Researcher: The target is a putative phage head-tail adaptor of the SPP1 family: MKKIGGNIDAVLQTRDGFTRNEIGEKIINWKDTAYLKGYIDYSTGESQYTNYDRKLQESTHVFTCDYCKDADIEAENARLIVKGKRYDVILIDNPMELNYQLEIFLKYSGVQRNGK

The starting nanobody, numbered sequentially, is: EVQLVESGGGLVQPGGSLRLSCAASGFTFSSYFMGWFRQAPGQEREFVALITRGGTNKDYEDSAKGRFTISRDNAKNTVYLQMNSLKPEDTGVYFCAASSAPGGLGGPESYWGQGTQVTVSS

This is the structural model for those sequences.
Amino acid sequence: MKKIGGNIDAVLQTRDGFTRNEIGEKIINWKDTAYLKGYIDYSTGESQYTNYDRKLQESTHVFTCDYCKDADIEAENARLIVKGKRYDVILIDNPMELNYQLEIFLKYSGVQRNGK
Amino acid sequence: EVQLVESGGGLVQPGGSLRLSCAASGFTFSSYFMGWFRQAPGQEREFVALITRGGTNKDYEDSAKGRFTISRDNAKNTVYLQMNSLKPEDTGVYFCAASSAPGGLGGPESYWGQGTQVTVSS
Repeated sequence: MKKIGGNIDAVLQTRDGFTRNEIGEKIINWKDTAYLKGYIDYSTGESQYTNYDRKLQESTHVFTCDYCKDADIEAENARLIVKGKRYDVILIDNPMELNYQLEIFLKYSGVQRNGK
Repeated sequence: EVQLVESGGGLVQPGGSLRLSCAASGFTFSSYFMGWFRQAPGQEREFVALITRGGTNKDYEDSAKGRFTISRDNAKNTVYLQMNSLKPEDTGVYFCAASSAPGGLGGPESYWGQGTQVTVSS
């Protein structure tokens, strides 16, 4: 299988505790868990994974990259940062468990603000 | 049965333009990465461009950047290659390719068309 490569850089982040801001609000701390390169695309609305149909219907985008062990996680409370945009991770899939590629299903959640 | 049928090739002068089309059938087109490859006489088939399933992400080999544009119309099951500022080294047979796995494009799991000839000559 040919390496995917890609022209889009992404940072996979997972939750790492919280801090409180100057008005007492909890601000989630995010840890960089993997640095990825791949392709990002709108979700097509079609599902090839029947056991994931409900979760996949919530996705807006999919990020496809070469297999990375640090990114092959059960992605509860994970997000992906791409070109200054934030995406909640719905599912990280390793198709057929072959370790060739990851498909990361995403829900767009906003623009990454500087320090906020 | 999967079919990919290229069209739009021909003879053009250097600096000219061509628009290739690839009509697809026999699979769920919107679930596939699509690409264009070319092969000059006596050369290996080389990557030219790819486009993701939804068409929002595209990639090109270096010599095509700025001159070629890949696009797709998922309602018409068709992928296109707009080739501008054509050069003699662009001469070759252009093949449409499809793969459901992004890493598979151009490899053994790809579906291929029969190709369309592009000749850039004075």

Modeller: Every structure and binding outcome here is computed, not measured.

Researcher: Binder G54, in CDR2, hydrogen-bonds through its backbone to target D41. Does G54->A bind more tightly or more loosely?

Modeller: Far more tightly, by prediction, so it becomes the working design. A54 keeps that bond and also rests against target Y42. Its methyl group probably fills space that glycine leaves empty.

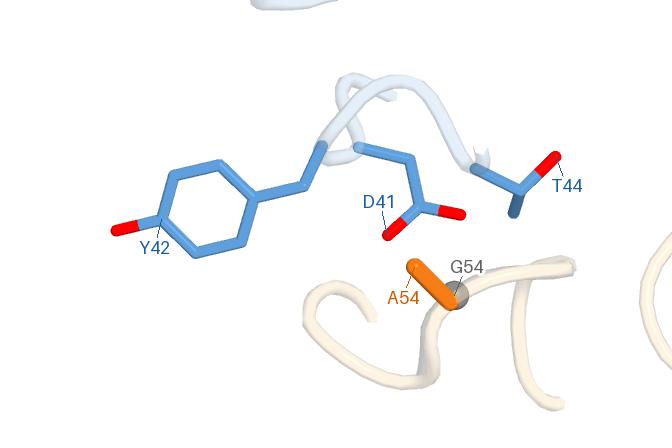
G54->A beside target D41, Y42 and T44, with the old side chain gray, the new one orange and target residues blue. Only one of the repeated predictions is pictured each time, with dashes for its possible hydrogen bonds; the text counts only contacts that most of the models share.

Researcher: Binder L50 lies against target Y39. In CDR3, A101 grazes target Q101, and G103 grazes target M1, K2, I4 and Q101. How does L50->T + A101->S + G103->Y rank?

Modeller: Far below the working design in predicted binding. No reliable pose emerges, so the contacts cannot say which swap is responsible.

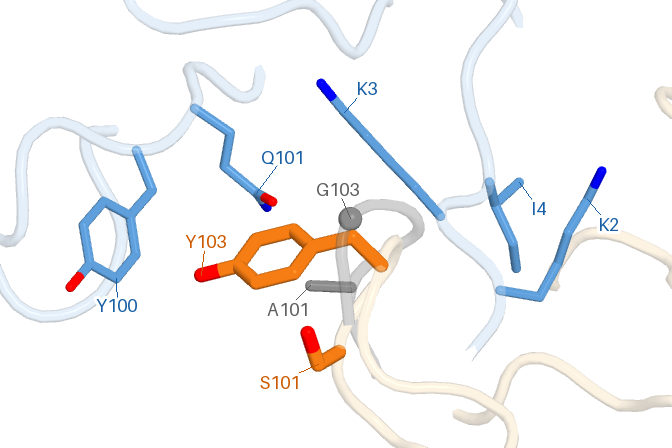
G103->Y and A101->S near target K2, I4, Y100 and Q101.

Researcher: Binder T52 touches target Y39 and D41, hydrogen-bonding to the latter. Does T52->K make the nanobody stickier?

Modeller: No, it is predicted to be much less sticky, with no dependable placement. Lysine could attract an aspartate, but is probably too long for the space threonine occupies.

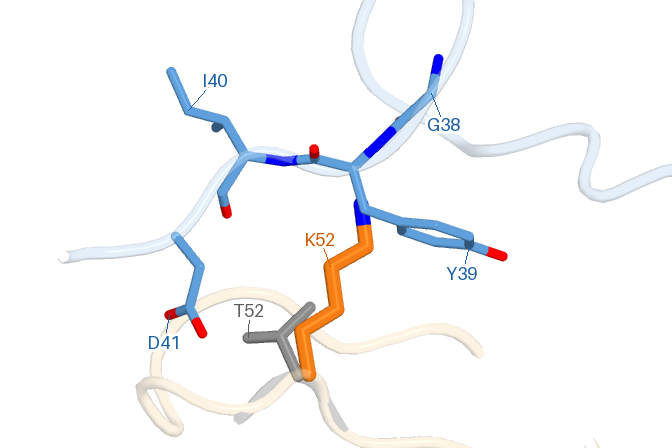
T52->K, laid onto the earlier pose, near target Y39, I40 and D41.

Researcher: Binder F33, in CDR1, brushes target T64, and binder G103 still has its faint contacts. What happens with F33->M + G103->D?

Modeller: Predicted binding drops sharply. The candidate has no trustworthy pose, and the cause could be either swap or both.

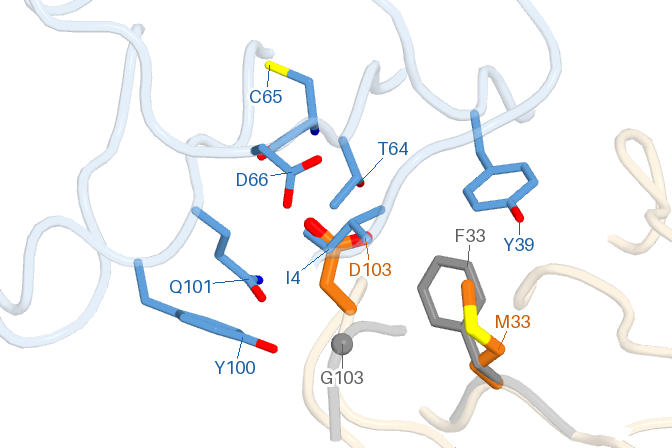
F33->M and G103->D, laid onto the earlier pose, near target I4, Y39, T64 and Q101.

Researcher: In CDR3, S100 skims target Q48, A101 skims target Q101, and G107 has no lasting contact. Is S100->R + A101->F + G107->D harmful or helpful?

Modeller: Helpful in the predictions, and all three join the working design. F101 settles against target Y49, P95 and Q101. R100 only grazes target Q48 and Y49, as D107 does target M1 and K2. A phenyl ring meeting tyrosine and proline is the likeliest explanation, though it is not tested alone.

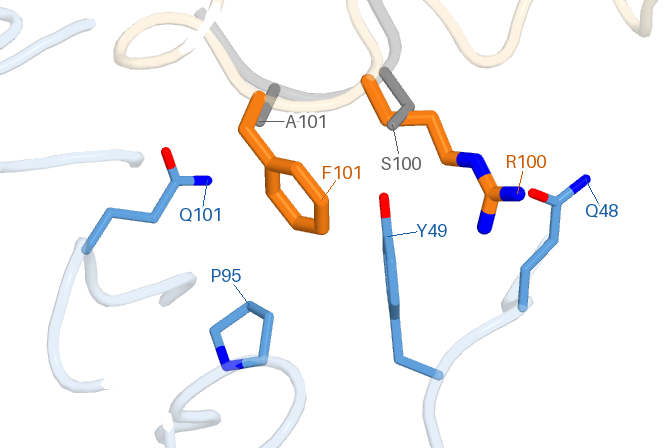
A101->F and S100->R with target Q48, Y49, P95 and Q101.

Researcher: Binder T56 hydrogen-bonds to target D41 through backbone and side chain and leans on target Y42. Binder G104 has no steady partner. Does T56->S + G104->L tighten or loosen binding?

Modeller: Neither; predicted binding is about the same, and the working design stands. S56 preserves threonine's contacts, presumably because it keeps the hydroxyl. L104 reaches target Y100, without an evident net benefit.

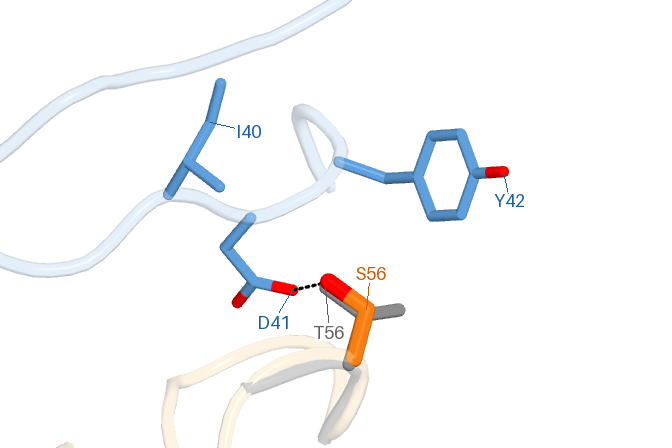
T56->S beside target I40, D41 and Y42.

Researcher: Binder L105 also lacks a steady partner. With T56 again starting against target D41 and Y42, where does T56->S + L105->P rank?

Modeller: Level with the working design in the predictions, so neither swap is kept. S56 adds a hydrogen bond to the backbone of target Y42, and P105 meets target Y100. Binder F33 replaces binder P102 against target T64. Extra contacts alone do not guarantee a gain.

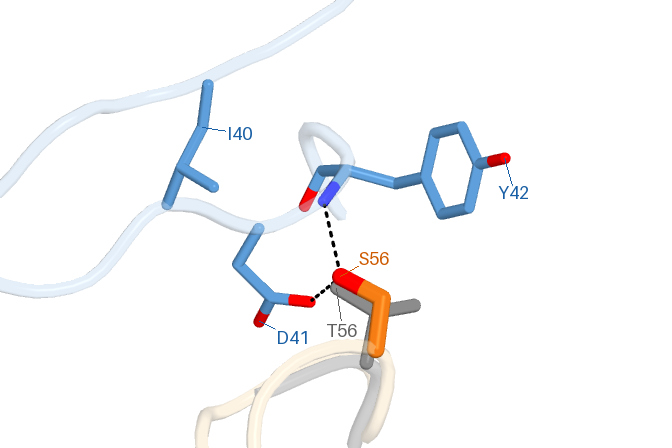
T56->S in this candidate, with target I40, D41 and Y42.

Researcher: Does G104->L + L105->P, changing both of those unengaged binder residues, make it stickier?

Modeller: Yes, stickier as modelled, and both swaps carry forward. L104 contacts target L98 and Y100, and P105 also meets that tyrosine. Binder F101 gains target M96, the binder's G103 backbone bonds to target Q101, and F33 again takes over from P102 at target T64. Neither swap helps when paired with T56->S, so they may cooperate, with proline shaping the loop to seat leucine on a nonpolar patch.

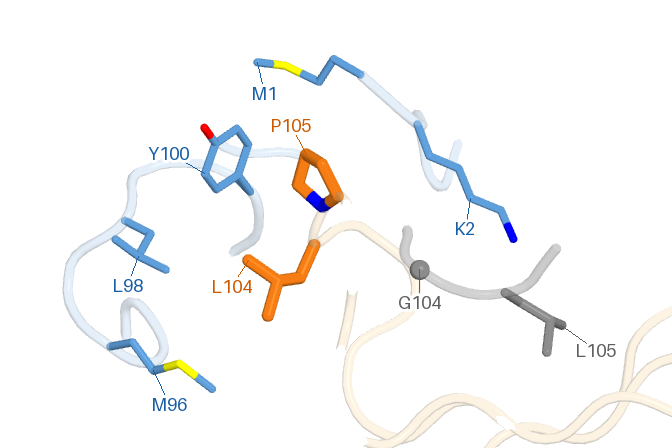
G104->L and L105->P near target M96, L98 and Y100, with the old binder laid onto the new pose.

Researcher: Binder S30 brushes target T44, binder G55 brushes target D41, and F101 covers target Y49, P95, M96 and Q101. What follows from S30->K + G55->H + F101->V?

Modeller: Computed binding falls steeply. K30 and H55 make only glancing contacts. V101 touches target I4 and Q101 but loses the ring's other partners. Binder P102 gains target Y39, while L104 and P105 leave target Y100 and G103 loses its bond. Losing the ring may unsettle CDR3, although the other swaps could contribute.

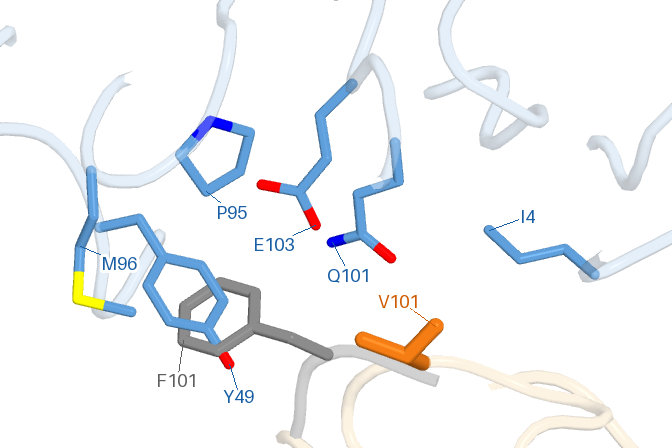
F101->V among target I4, Y49, P95, M96 and Q101.

Researcher: Binder A54 rests on target Y42, F101 on the patch around target P95, and P105 on target Y100. Does A54->G + F101->S + P105->L help or harm the complex?

Modeller: It is predicted to harm it. G54 and L105 lose their tyrosine contacts, and S101 trades the ring's packing for a hydrogen bond to target Q101. Binder P102 gains target Y39 and T64, but F33 leaves target Y39 and G103 loses its bond. Reduced nonpolar contact is a plausible cause.

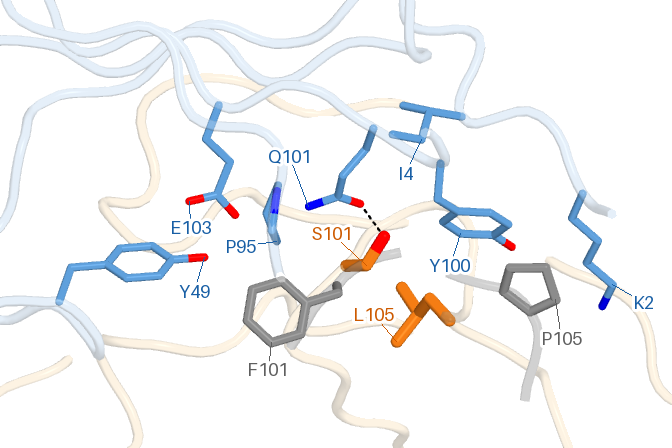
F101->S and P105->L near target Y49, P95, Y100 and Q101.

Researcher: Is binding tighter or looser with A54->G alone, at the position touching target D41 and Y42?

Modeller: Looser, by prediction. The backbone bond to target D41 survives, but the contact with target Y42 goes. This isolates the methyl group and supports keeping alanine.

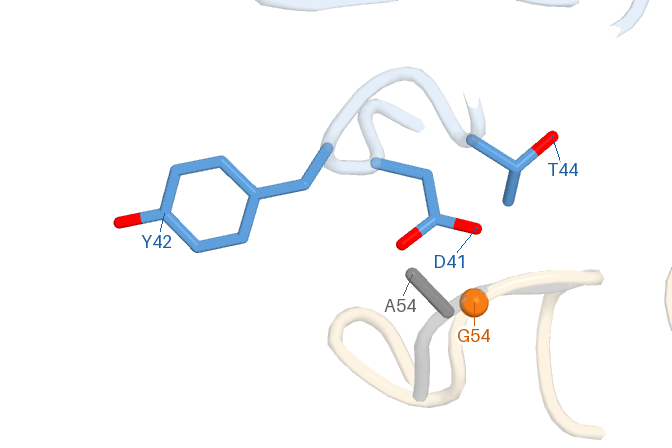
A54->G beside target D41, Y42 and T44.

Researcher: Binder T28 has no stable contact. Binder N57 hydrogen-bonds to target N7 and the backbone of target I40, and lies against target I8 and Y39. How does T28->V + N57->I compare?

Modeller: Its predicted binding ranks far below the working design's, with no credible pose. Isoleucine's side chain cannot make asparagine's hydrogen bonds, making it the likelier cause, though T28->V is not excluded.

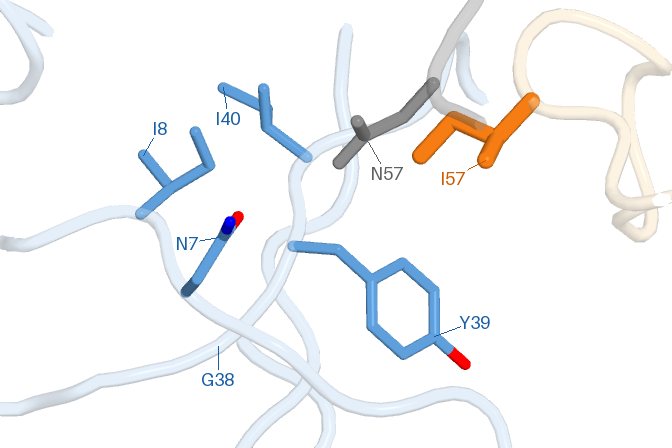
N57->I near target N7, I8, Y39 and I40.

Researcher: Binder L50 and N57 both touch target Y39, and F101 sits by target Y49 and P95. Is L50->F + N57->F + F101->H any stickier?

Modeller: No, it is expected to be far less sticky, and its placement is uncertain. Crowding around target Y39, lost hydrogen bonds and a more polar ring at binder position 101 could each matter.

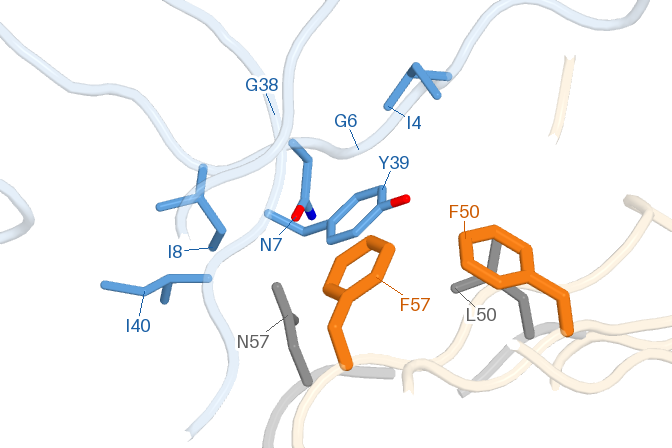
N57->F and L50->F near target N7, I8, Y39 and I40.

Researcher: Binder D59 touches target N7 and hydrogen-bonds to target Y39, against which both it and L50 lie. What does L50->P + D59->N do?

Modeller: Modelled binding decreases greatly, leaving no reliable pose. Proline may distort the binder's strand, and asparagine may accept the tyrosine's hydrogen bond less well, but their effects cannot be separated.

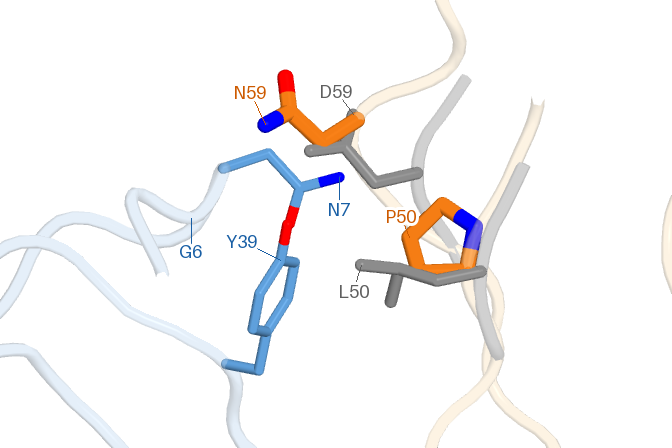
D59->N and L50->P, laid onto the earlier pose, with target G6, N7 and Y39.

Researcher: Binder A54 and T56 engage target D41 and Y42, while L104 lies on target L98 and Y100. Is A54->G + T56->S + L104->R helpful or harmful?

Modeller: Very harmful, the predictions say. S56 keeps its contacts, but G54 loses target Y42, R104 retains only target Y100, and G103 loses its bond. A54->G is already unfavorable alone, and a charge on the nonpolar patch probably adds to the cost.

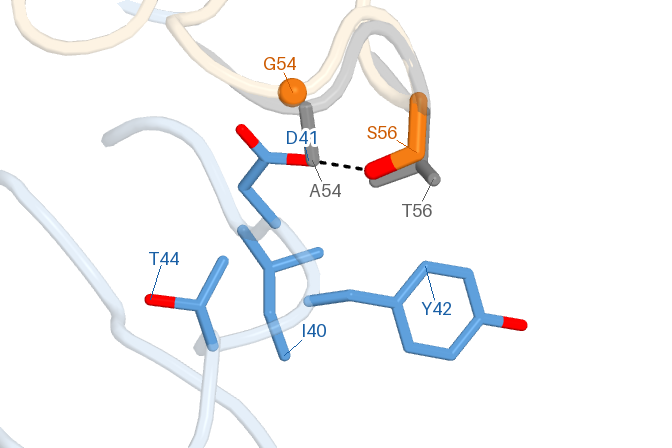
T56->S and A54->G beside target I40, D41, Y42 and T44.

Researcher: Binder R53 makes a backbone hydrogen bond to target D41 and a salt bridge with target E103. Does R53->W bind more tightly or more loosely?

Modeller: Neither; it is predicted to bind about as well and is not adopted. W53 lies against target D41, V62 and T64 and bonds to the backbone of target Y42. Binder G55 and T56 add contacts with target D41, and binder R100 now pairs with target E103. These gains may offset the lost arginine.

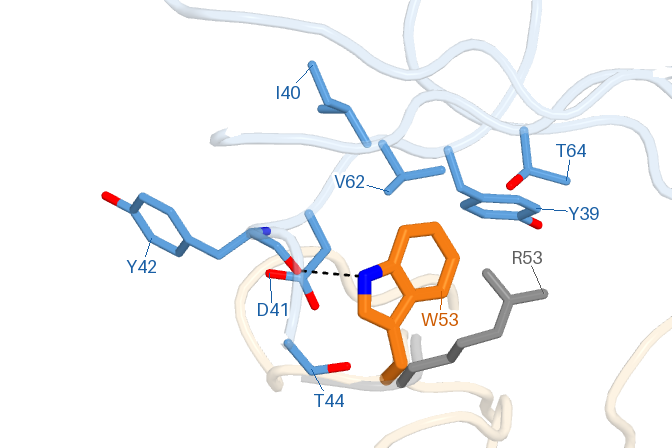
R53->W among target D41, Y42, V62 and T64.

Researcher: Which design is best overall?

Modeller: The one carrying G54->A + S100->R + A101->F + G104->L + L105->P + G107->D. It is predicted to bind far better than the start, with moderate confidence in its interface. Its sequence is: EVQLVESGGGLVQPGGSLRLSCAASGFTFSSYFMGWFRQAPGQEREFVALITRAGTNKDYEDSAKGRFTISRDNAKNTVYLQMNSLKPEDTGVYFCAASRFPGLPGDPESYWGQGTQVTVSS

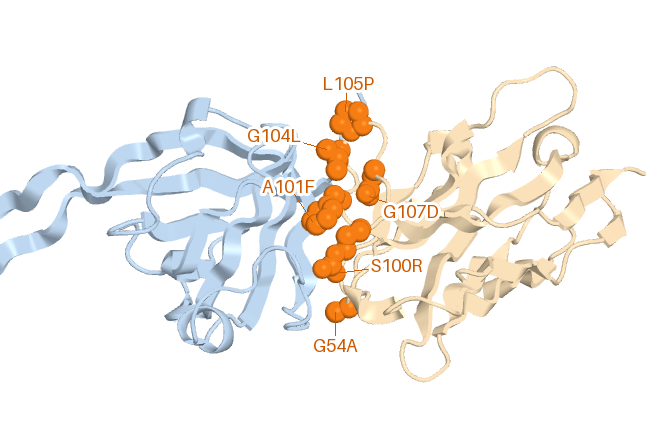
The final complex, with the target pale blue, the binder pale orange and side chains that differ from the start as orange spheres.

Researcher: What does this target want from a binder?

Modeller: The predictions favor a closely fitted CDR2 along target Y39 to Y42 and beside target N7. Binder T52, N57 and D59 supply short hydrogen-bonding side chains, while L50 and A54 supply nonpolar contact. Binder position 56 appears to accept threonine or serine, and 53 arginine or tryptophan.

In CDR3, they favor phenylalanine at 101 against target Y49, P95 and M96, with leucine at 104 and proline at 105 together covering target L98 and Y100.

They disfavor lysine at binder position 52 and glycine at 54. Less certainly, because those swaps come in combinations, they argue against replacing binder L50 or G103, making N57 nonpolar, shrinking F101, or putting arginine at 104.